# Antibody Fv edits against a CHRD domain-containing protein from Rhodobacterales

Target sequence: MPRLTRASATLLAFAATGLLSPAWAEQMMFHADLTGAAQVPPVDTAATGAADVTVDSDAMTVSWTVTYEGLSGDPVAAHFHGPASPEETAPPVIDISANLAQGSAEITPEQMQMIQDGQTYINIHTEANPDGEIRGQVMAAAQ

Starting Fv, numbered sequentially along each chain: VH: QVQLQESGPGLVKPSQTLSLTCSFSGFSFSENVNAIGWIRQPSGKGLEWLAYIVYFDYIRYNPSLKSRLTISKDTSKNQVSLKITSVTAADTAVYFCARLDVTTPAYWGQGTLVTVSS VL: DIQMTQSTSSLSASVGDRVTITCRASQRISRSLAWYQQKPGKAVKLLIYYTNRLQSGVPSRFSGSGSGTDYTLTISSLQQEDFATYFCQQGRNEHFTFGQGTKLEIK

Co-folded model of the target and the binder:
């Protein structure tokens, strides 16, 4: 079967395949470094975290991996917030609490635009810091 | 169909507490799109943001009114309530509740007039 | 707080006219700008969000544009039902503010 059509398409097939190079034009990668100093106003904590974020514009999804250490207690919630610059606060727009370490969600065109514009941040909330303990702006990943 | 409707007392005397309720339907209070907020409009004047609440107890108040405002939710009844303490004539307005999509009140109730008069 | 200024408080126009309403923010708002229509006795209606996104159910004669501090709402061919008051709104820093409104009246 490998090839099925593989085969036939044969003849033609292949022309169509590798072609789908737009596939990685449809995905964009972002990174966030989460700290208490990034909170507005800053939070005095030794906790840190990091997030890798992928936006797939064809699927209209966001996916993430988040690591953290040193929180004052277990996370009680976590989200993308936006639209905001690093000096602002904004409402939560994507809830990642149930799948904080790794997950994906469907997003709207405006949510996608916010992420692509660098206007979102990831925020981890704890009982001691209900407005957030560590936060990081989601920015296009450097090469 | 997203629908919101305000209910309130109509007339309140100065120094009393104004209580408002927003009842909504056509959506469930969920983490990704559903915040409910309150906006007011004094007669012939502009709109003033008061407060909003998200389903998981994230609450924000207009800083200039914060000490007088309390917003709360009852998710089992699809209701959000606002209280404003120590009202004066300056609190006379039409009060709207709205569902926010992100930072945009996208769906509004028809409004309820509250008059503060002795 | 970010002030939103609609420099024109009242505007007269005729059915069929192209109308532009402007709104200026006191600082950059990164396209976080919405437009609303208000008629007496009716619920406020969202027209445009995120500067230029048309809300579902809003006629395509409405459009929005702008960047930085300067934003506009355009009605390409005014209809009788479009005579109303129009407000802009910014949503930055969880301190939502509205313009004072522009009343669009029949000429």
């Amino acid at each position: 079967m490998p090839r099925l059509t593989r085969a036939s398409a044969t003849l033609l097939a292949f022309a169509a395949t590798g072609l789908l190079s737009p596939a990685w034009a449809e995905q964009m990668m972002f990174h966030a470094d989460l700290t208490g100093a990034a909170q507005v106003p800053p939070v005095d904590t030794a906790a840190t975290g990091a997030a890798d974020v992928t936006v797939d514009s064809d699927a209209m999804t966001v996916s993430w991996t988040v690591t953290y250490e040193g929180l004052s207690g277990d996370p009680v919630a976590a989200h993308f917030h936006g639209p905001a610059s690093p000096e602002e606060t904004a409402p939560p727009v994507i809830d990642i609490s149930a799948n904080l370490a790794q997950g994906s969600a469907e997003i709207t065109p405006e949510q996608m635009q916010m992420i692509q514009d660098g206007q979102t941040y990831i925020n981890i909330h704890t009982e001691a810091n209900p407005d957030g303990e560590i936060r990081g702006q989601v920015m296009a990943a450097a090469q | 169909q997203v629908q919101l409707q305000e209910s309130g007392p109509g007339l309140v005397k100065p120094s009393q507490t104004l209580s408002l309720t927003c009842s909504f339907s056509g959506f469930s209070f969920s983490e990704n799109v559903n915040a409910i907020g309150w906006i007011r409009q004094p007669s012939g004047k502009g709109l003033e943001w008061l407060a909003y609440i998200v389903y998981f107890d994230y609450i924000r108040y207009n800083p200039s009114l914060k000490s007088r405002l309390t917003i709360s939710k009852d998710t089992s009844k699809n209701q959000v309530s606002l209280k404003i303490t120590s009202v004066t004539a300056a609190d006379t307005a039409v009060y709207f509740c709205a569902r926010l999509d992100v930072t945009t009140p996208a769906y509004w109730g028809q409004g309820t007039l509250v008059t503060v008069s002795s | 707080d970010i002030q939103m200024t609609q420099s024109t408080s009242s505007l007269s126009a005729s059915v069929g006219d192209r109308v532009t309403i402007t709104c200026r923010a006191s600082q950059r708002i990164s396209r976080s700008l919405a437009w609303y229509q208000q008629k007496p006795g009716k619920a406020v209606k969202l027209l445009i969000y995120y500067t230029n996104r048309l809300q579902s159910g809003v006629p395509s004669r409405f459009s929005g544009s702008g960047s930085g501090t300067d934003y506009t709402l355009t009605i390409s061919s005014l209809q009788q039902e479009d005579f109303a008051t129009y407000f802009c709104q910014q949503g930055r820093n969880e301190h939502f503010t509205f313009g004072q409104g522009t009343k669009l009246e029949i000429k």

All structures and binding outcomes here were predictions from a modelled interface, not measurements.

## 1. Light N93->G

Light N93->G was predicted to be neutral for binding. In CDR-L3, the asparagine had rested against target E88 and hydrogen-bonded to the backbone of target T89. Glycine instead made a backbone-to-backbone hydrogen bond with target P83, while heavy T103 lost its packing on that proline and light E94 came away from target P91. Gains and losses may have cancelled, and the starting design remained the baseline.

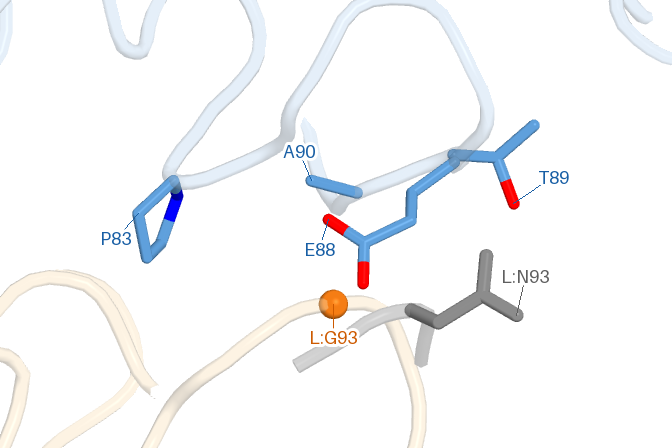
Light N93->G, with the old residue in gray, the new one in orange and target P83, E88, T89 and A90 in blue. These views use one predicted model apiece and draw its polar contacts as dashes; the text goes by what most predictions agree on, which may be fewer bonds.

## 2. Heavy N32->G

With heavy N32->G, modelled target engagement was comparable to the baseline. This CDR-H1 asparagine had only grazed target V93, I94, D95 and Q111, so there was probably little to lose, and glycine made no lasting contact. Heavy V33 gained packing on target P92 as heavy T103 lost it on target P83. The edit was not kept.

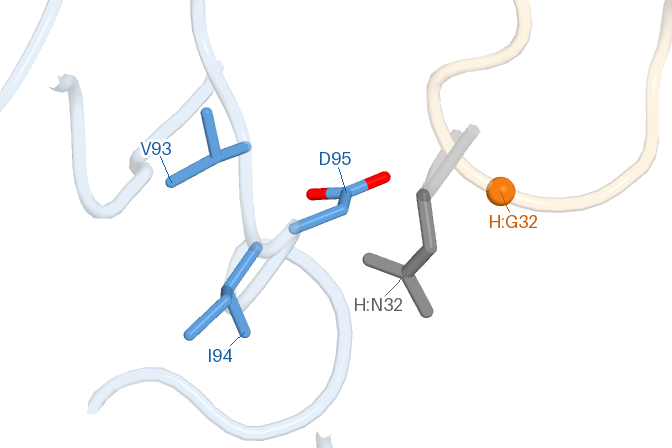
Heavy N32->G beside target V93, I94 and D95.

## 3. Heavy Y58->I

Heavy Y58->I was predicted to destabilize the complex severely. The CDR-H2 tyrosine had packed against target H81, P91 and P92 and hydrogen-bonded to the backbone of target A90. The variant could not be placed reliably on the target and was dropped. Aromatic rings stack well on prolines, and branched isoleucine offered neither a flat face nor a polar tip, which may explain the loss.

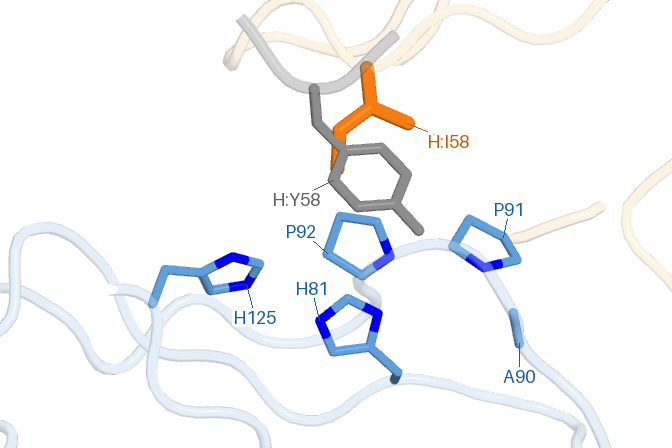
Heavy Y58->I beside target H81, A90, P91, P92 and H125.

## 4. Heavy Y58->F

Against the baseline, heavy Y58->F gave far weaker predicted binding. Phenylalanine retained the ring that had lain on target P91 and P92, yet no dependable binding mode emerged. Only the hydroxyl was missing, which suggested that the hydrogen bond to the target A90 backbone mattered and that a ring alone was insufficient. Tyrosine stayed.

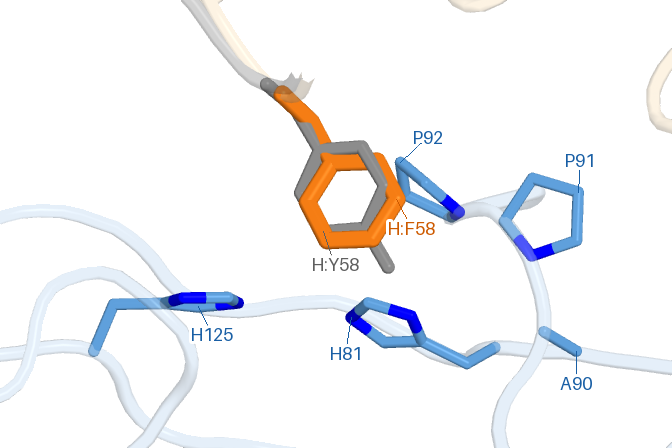
Heavy Y58->F, laid onto the baseline pose, with target H81, A90, P91, P92 and H125.

## 5. Heavy Y58->N

The verdict on heavy Y58->N was sharply reduced predicted binding. The modelled complex was too uncertain to assign contacts, and the edit was discarded. Asparagine can donate a hydrogen bond, but it was probably too short to reach target A90 as tyrosine had, and it lacked a ring to cover the neighbouring prolines.

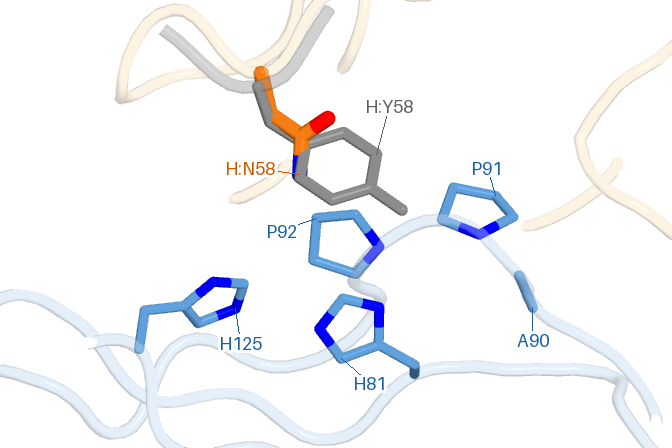
Heavy Y58->N beside target H81, A90, P91, P92 and H125.

## 6. Light R53->N

The outcome of light R53->N for predicted engagement was an improvement. Both residues hydrogen-bonded to target Q113 from CDR-L2, so the direct contact did not explain the gain. Elsewhere, light R31 formed a salt bridge with target D117, heavy V102 packed against target E110, and heavy V33 met target P92. The shorter, neutral side chain may have let the Fv settle into these contacts. This variant became the baseline.

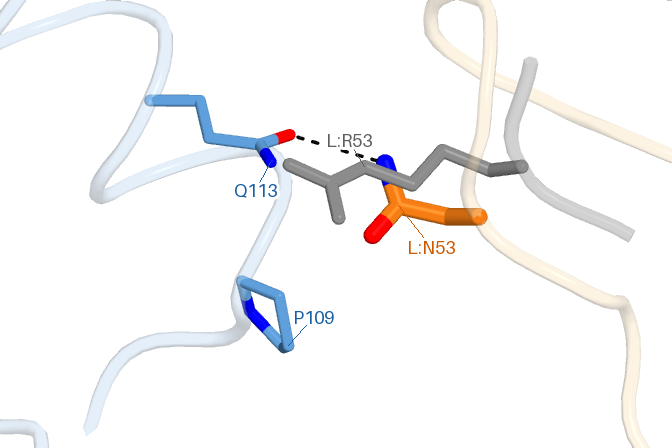
Light R53->N beside target P109 and Q113.

## 7. Heavy V33->R and light N93->G

Together, heavy V33->R and light N93->G were predicted to be favorable for binding. In CDR-H1, valine had touched target P92, V93 and D95, whereas arginine concentrated on D95, packing against it and pairing with its negative charge. Light G93 again exchanged the contacts with target E88 and T89 for a backbone hydrogen bond to target P83.

New hydrogen bonds joined heavy T103 to target E110 and light S30 to target Q119. Heavy V102 traded target M114 for Q111, while heavy T103 lost packing on target P91 and light R92 on target P83. The salt bridge was a plausible contributor, but arginine was not introduced alone, so neither edit could take the credit. Both entered the baseline.

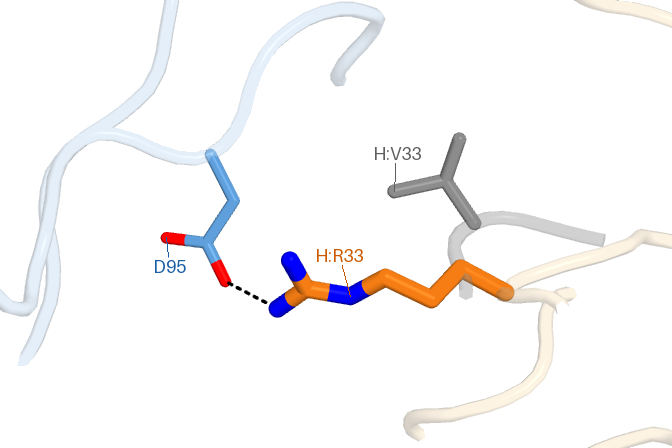
Heavy V33->R beside target D95, with the old binder laid onto the new pose.

## 8. Heavy E31->P

Heavy E31->P improved modelled engagement relative to the baseline. The CDR-H1 glutamate had held no consistent contact, whereas proline packed against target D95. Proline may also have stiffened the loop, and the edit removed a negative charge near an acidic target residue. The gain came even though heavy R33 lost its salt bridge to target D95 and light R92 lost a hydrogen bond to target S85. The edit was carried forward.

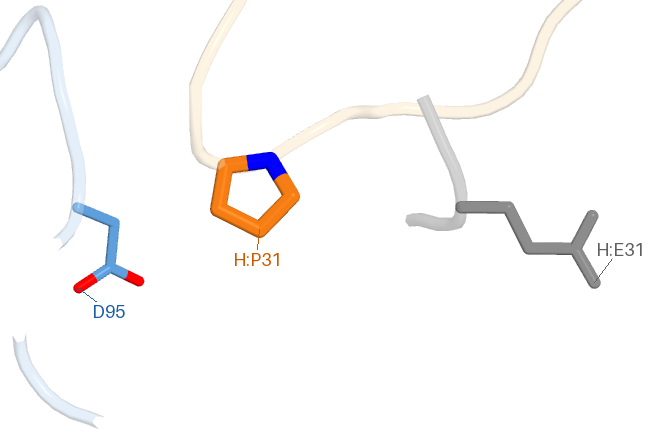
Heavy E31->P beside target D95, with the old binder laid onto the new pose.

## 9. Light G93->Y

Light G93->Y greatly destabilized the modelled complex. Glycine had bonded backbone to backbone with target P83, and the tyrosine variant yielded no trustworthy pose. Since both asparagine and glycine had been accommodated, the likeliest reading was that this part of CDR-L3 had no room for a bulky ring. Glycine was retained.

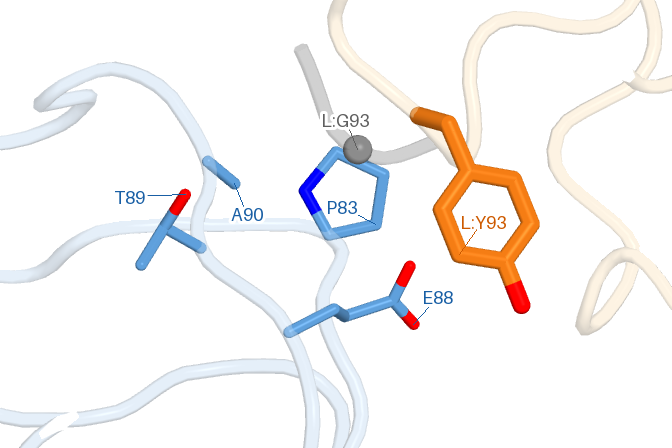
Light G93->Y, laid onto the baseline pose, with target P83, E88, T89 and A90.

## 10. Heavy V102->R

Compared with the baseline, heavy V102->R was predicted to bind far more weakly. The CDR-H3 valine had nestled against target V93, E110 and Q111. Although target E110 offered an opposite charge, the arginine variant found no convincing placement. A long, charged side chain probably fitted poorly where a compact, nonpolar one had packed, and valine stayed.

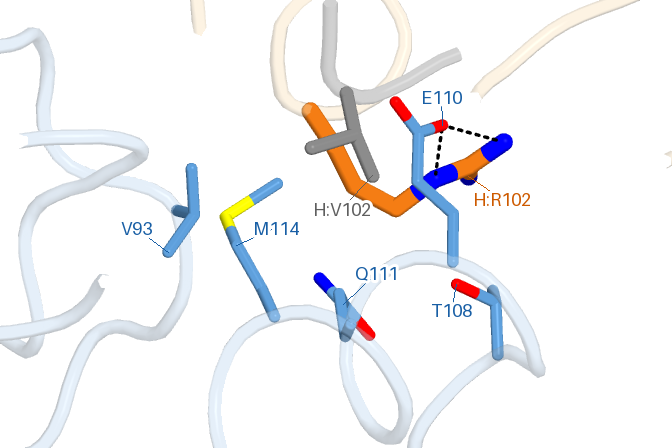
Heavy V102->R among target V93, T108, E110, Q111 and M114.

## 11. Light R31->Y and light E94->Q

The verdict on light R31->Y with light E94->Q was greatly reduced predicted binding. Light R31 in CDR-L1 had formed the salt bridge to target D117. Light E94 in CDR-L3 had packed on target T89 and A90, hydrogen-bonding to the former and to the backbone of the latter. Tyrosine could not supply the ion pair, and glutamine is a weaker hydrogen-bond acceptor than glutamate. With no reliable structure and no separate edits, either or both could have been responsible. Neither was kept.

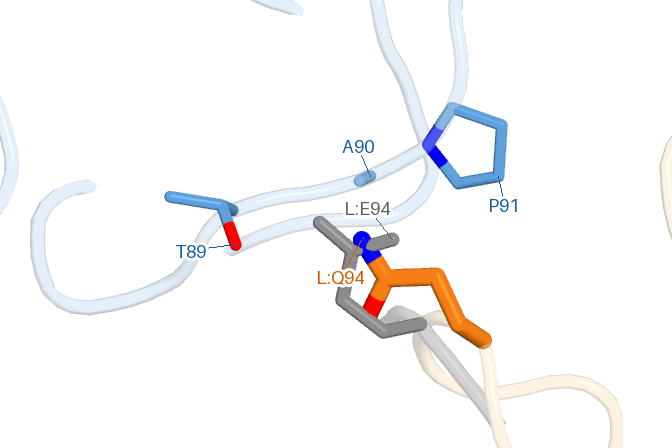
Light E94->Q beside target T89, A90 and P91.

## 12. Heavy R33->V

The reversion heavy R33->V brought essentially no change in predicted engagement. In this baseline, arginine hydrogen-bonded to the backbone of target E106 and lay against target T108, while the restored valine packed on target V93. Arginine therefore seemed dispensable once heavy P31 was present, whatever it had contributed earlier. The baseline kept heavy R33.

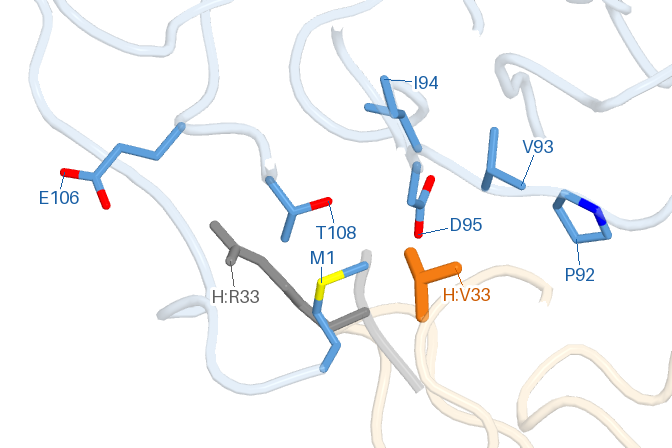
Heavy R33->V with target residues including V93, D95, E106 and T108.

## 13. Light S30->P

Light S30->P was computed to be neutral for binding. The CDR-L1 serine had both touched and hydrogen-bonded to target Q119. Proline gave up the hydrogen bond, preserved the packing and also reached target P83. The added nonpolar contact may have offset the lost polar one, and serine remained in the baseline.

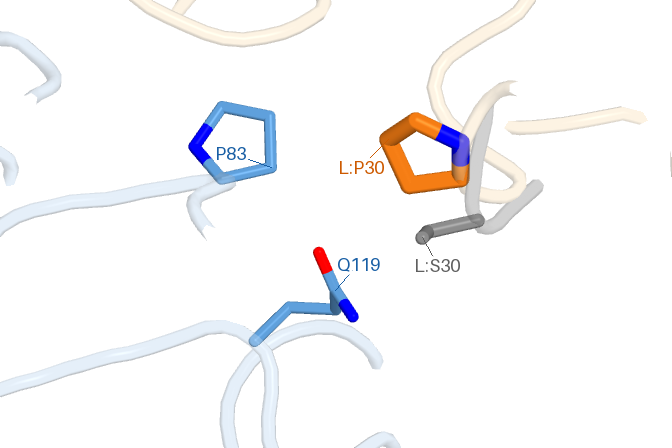
Light S30->P beside target P83 and Q119.

## 14. Heavy T103->R

With heavy T103->R, predicted engagement improved over the baseline. The CDR-H3 threonine had packed on target P83 and hydrogen-bonded to target E110. Arginine lost that bond but stretched across target P83, P91 and V93. No salt bridge appeared, so the benefit probably came from its long side chain covering more nonpolar surface. This variant became the baseline.

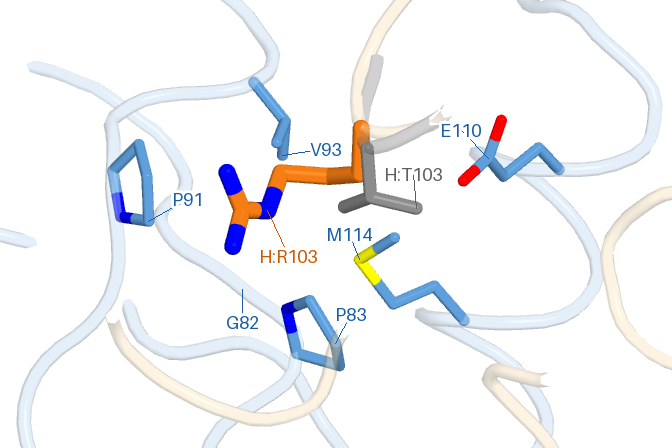
Heavy T103->R among target G82, P83, P91, V93, E110 and M114.

## 15. Heavy Y58->R

Heavy Y58->R was predicted to destabilize the complex heavily. Tyrosine had still bonded to the target A90 backbone and covered target P91 and P92, whereas the variant could not be positioned with confidence. Arginine had length and hydrogen-bond donors, but apparently could not stand in for a hydroxyl held on a rigid, neutral ring. The edit was dropped.

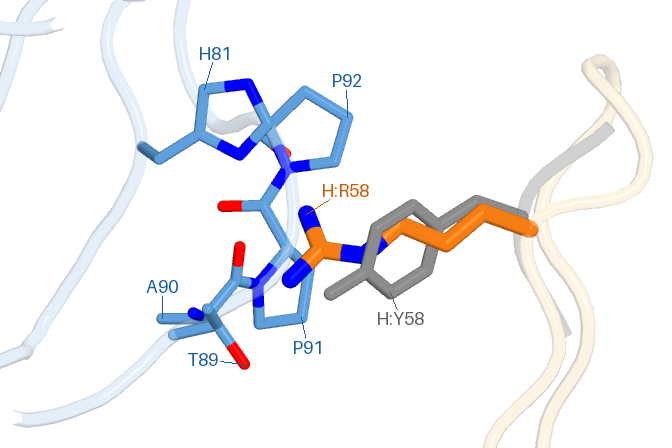
Heavy Y58->R, laid onto the baseline pose, with target H81, T89, A90, P91 and P92.

## 16. Heavy Y55->K

Heavy Y55->K was about equivalent to the baseline in predicted binding. This CDR-H2 tyrosine had only brushed target H79. Lysine made a hydrogen bond to that histidine, while light Y50 lost its packing on target D117. The changes may have balanced, or a bond from such a flexible side chain may have been worth little. The baseline was unchanged.

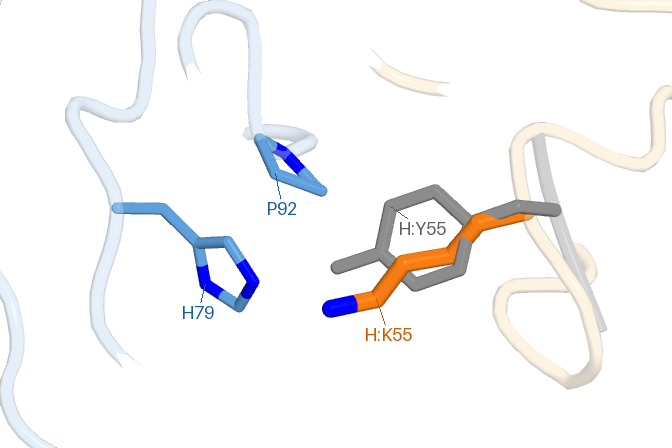
Heavy Y55->K beside target H79 and P92.

## Final design

Variant 14 was the best overall, with a confidently modelled interface and far better predicted binding than the start. It carried heavy E31->P, V33->R and T103->R, together with light R53->N and N93->G.

Final sequence: VH: QVQLQESGPGLVKPSQTLSLTCSFSGFSFSPNRNAIGWIRQPSGKGLEWLAYIVYFDYIRYNPSLKSRLTISKDTSKNQVSLKITSVTAADTAVYFCARLDVRTPAYWGQGTLVTVSS VL: DIQMTQSTSSLSASVGDRVTITCRASQRISRSLAWYQQKPGKAVKLLIYYTNNLQSGVPSRFSGSGSGTDYTLTISSLQQEDFATYFCQQGRGEHFTFGQGTKLEIK

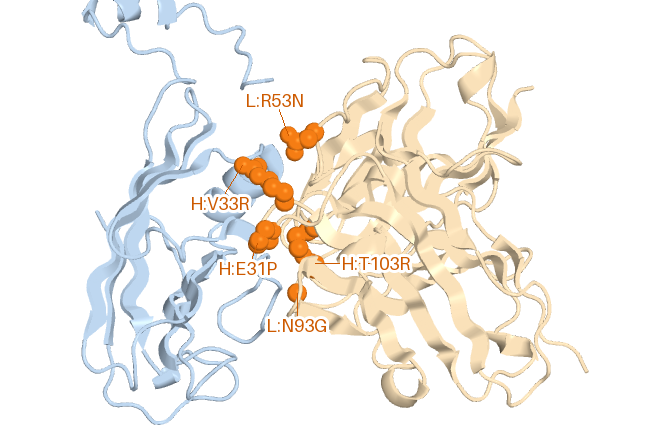
The whole final complex, with the target in pale blue, the binder in pale orange and the side chains that differed from the start as orange spheres.

## What the predictions favored

The predictions favored close packing over target P83, P91, P92 and V93, supported by hydrogen bonds to the target backbone. Tyrosine at heavy 58 supplied both, with its ring on target P91 and P92 and a bond to target A90. Heavy Y52 and V54, never edited, also lay against target P91. In CDR-H3, the preferred pairing was a compact valine at heavy 102 and a long arginine at heavy 103.

Around this patch, the models favored proline at heavy 31 against target D95, a short amide at light 53 facing target Q113, and a small residue at light 93. Light R31 paired with target D117, and light E94 bonded to target T89 and A90. Further contacts went untested, including light R92 with target E88, heavy T104 with target E110, and light Y50 along the target helix from E110 to D117.

Heavy 32, 33 and 55 and light 30 tolerated the alternatives tried. The predictions argued against replacing heavy Y58, even with phenylalanine, against arginine at heavy 102 or a bulky ring at light 93, and against giving up the charged residues at light 31 and 94 together.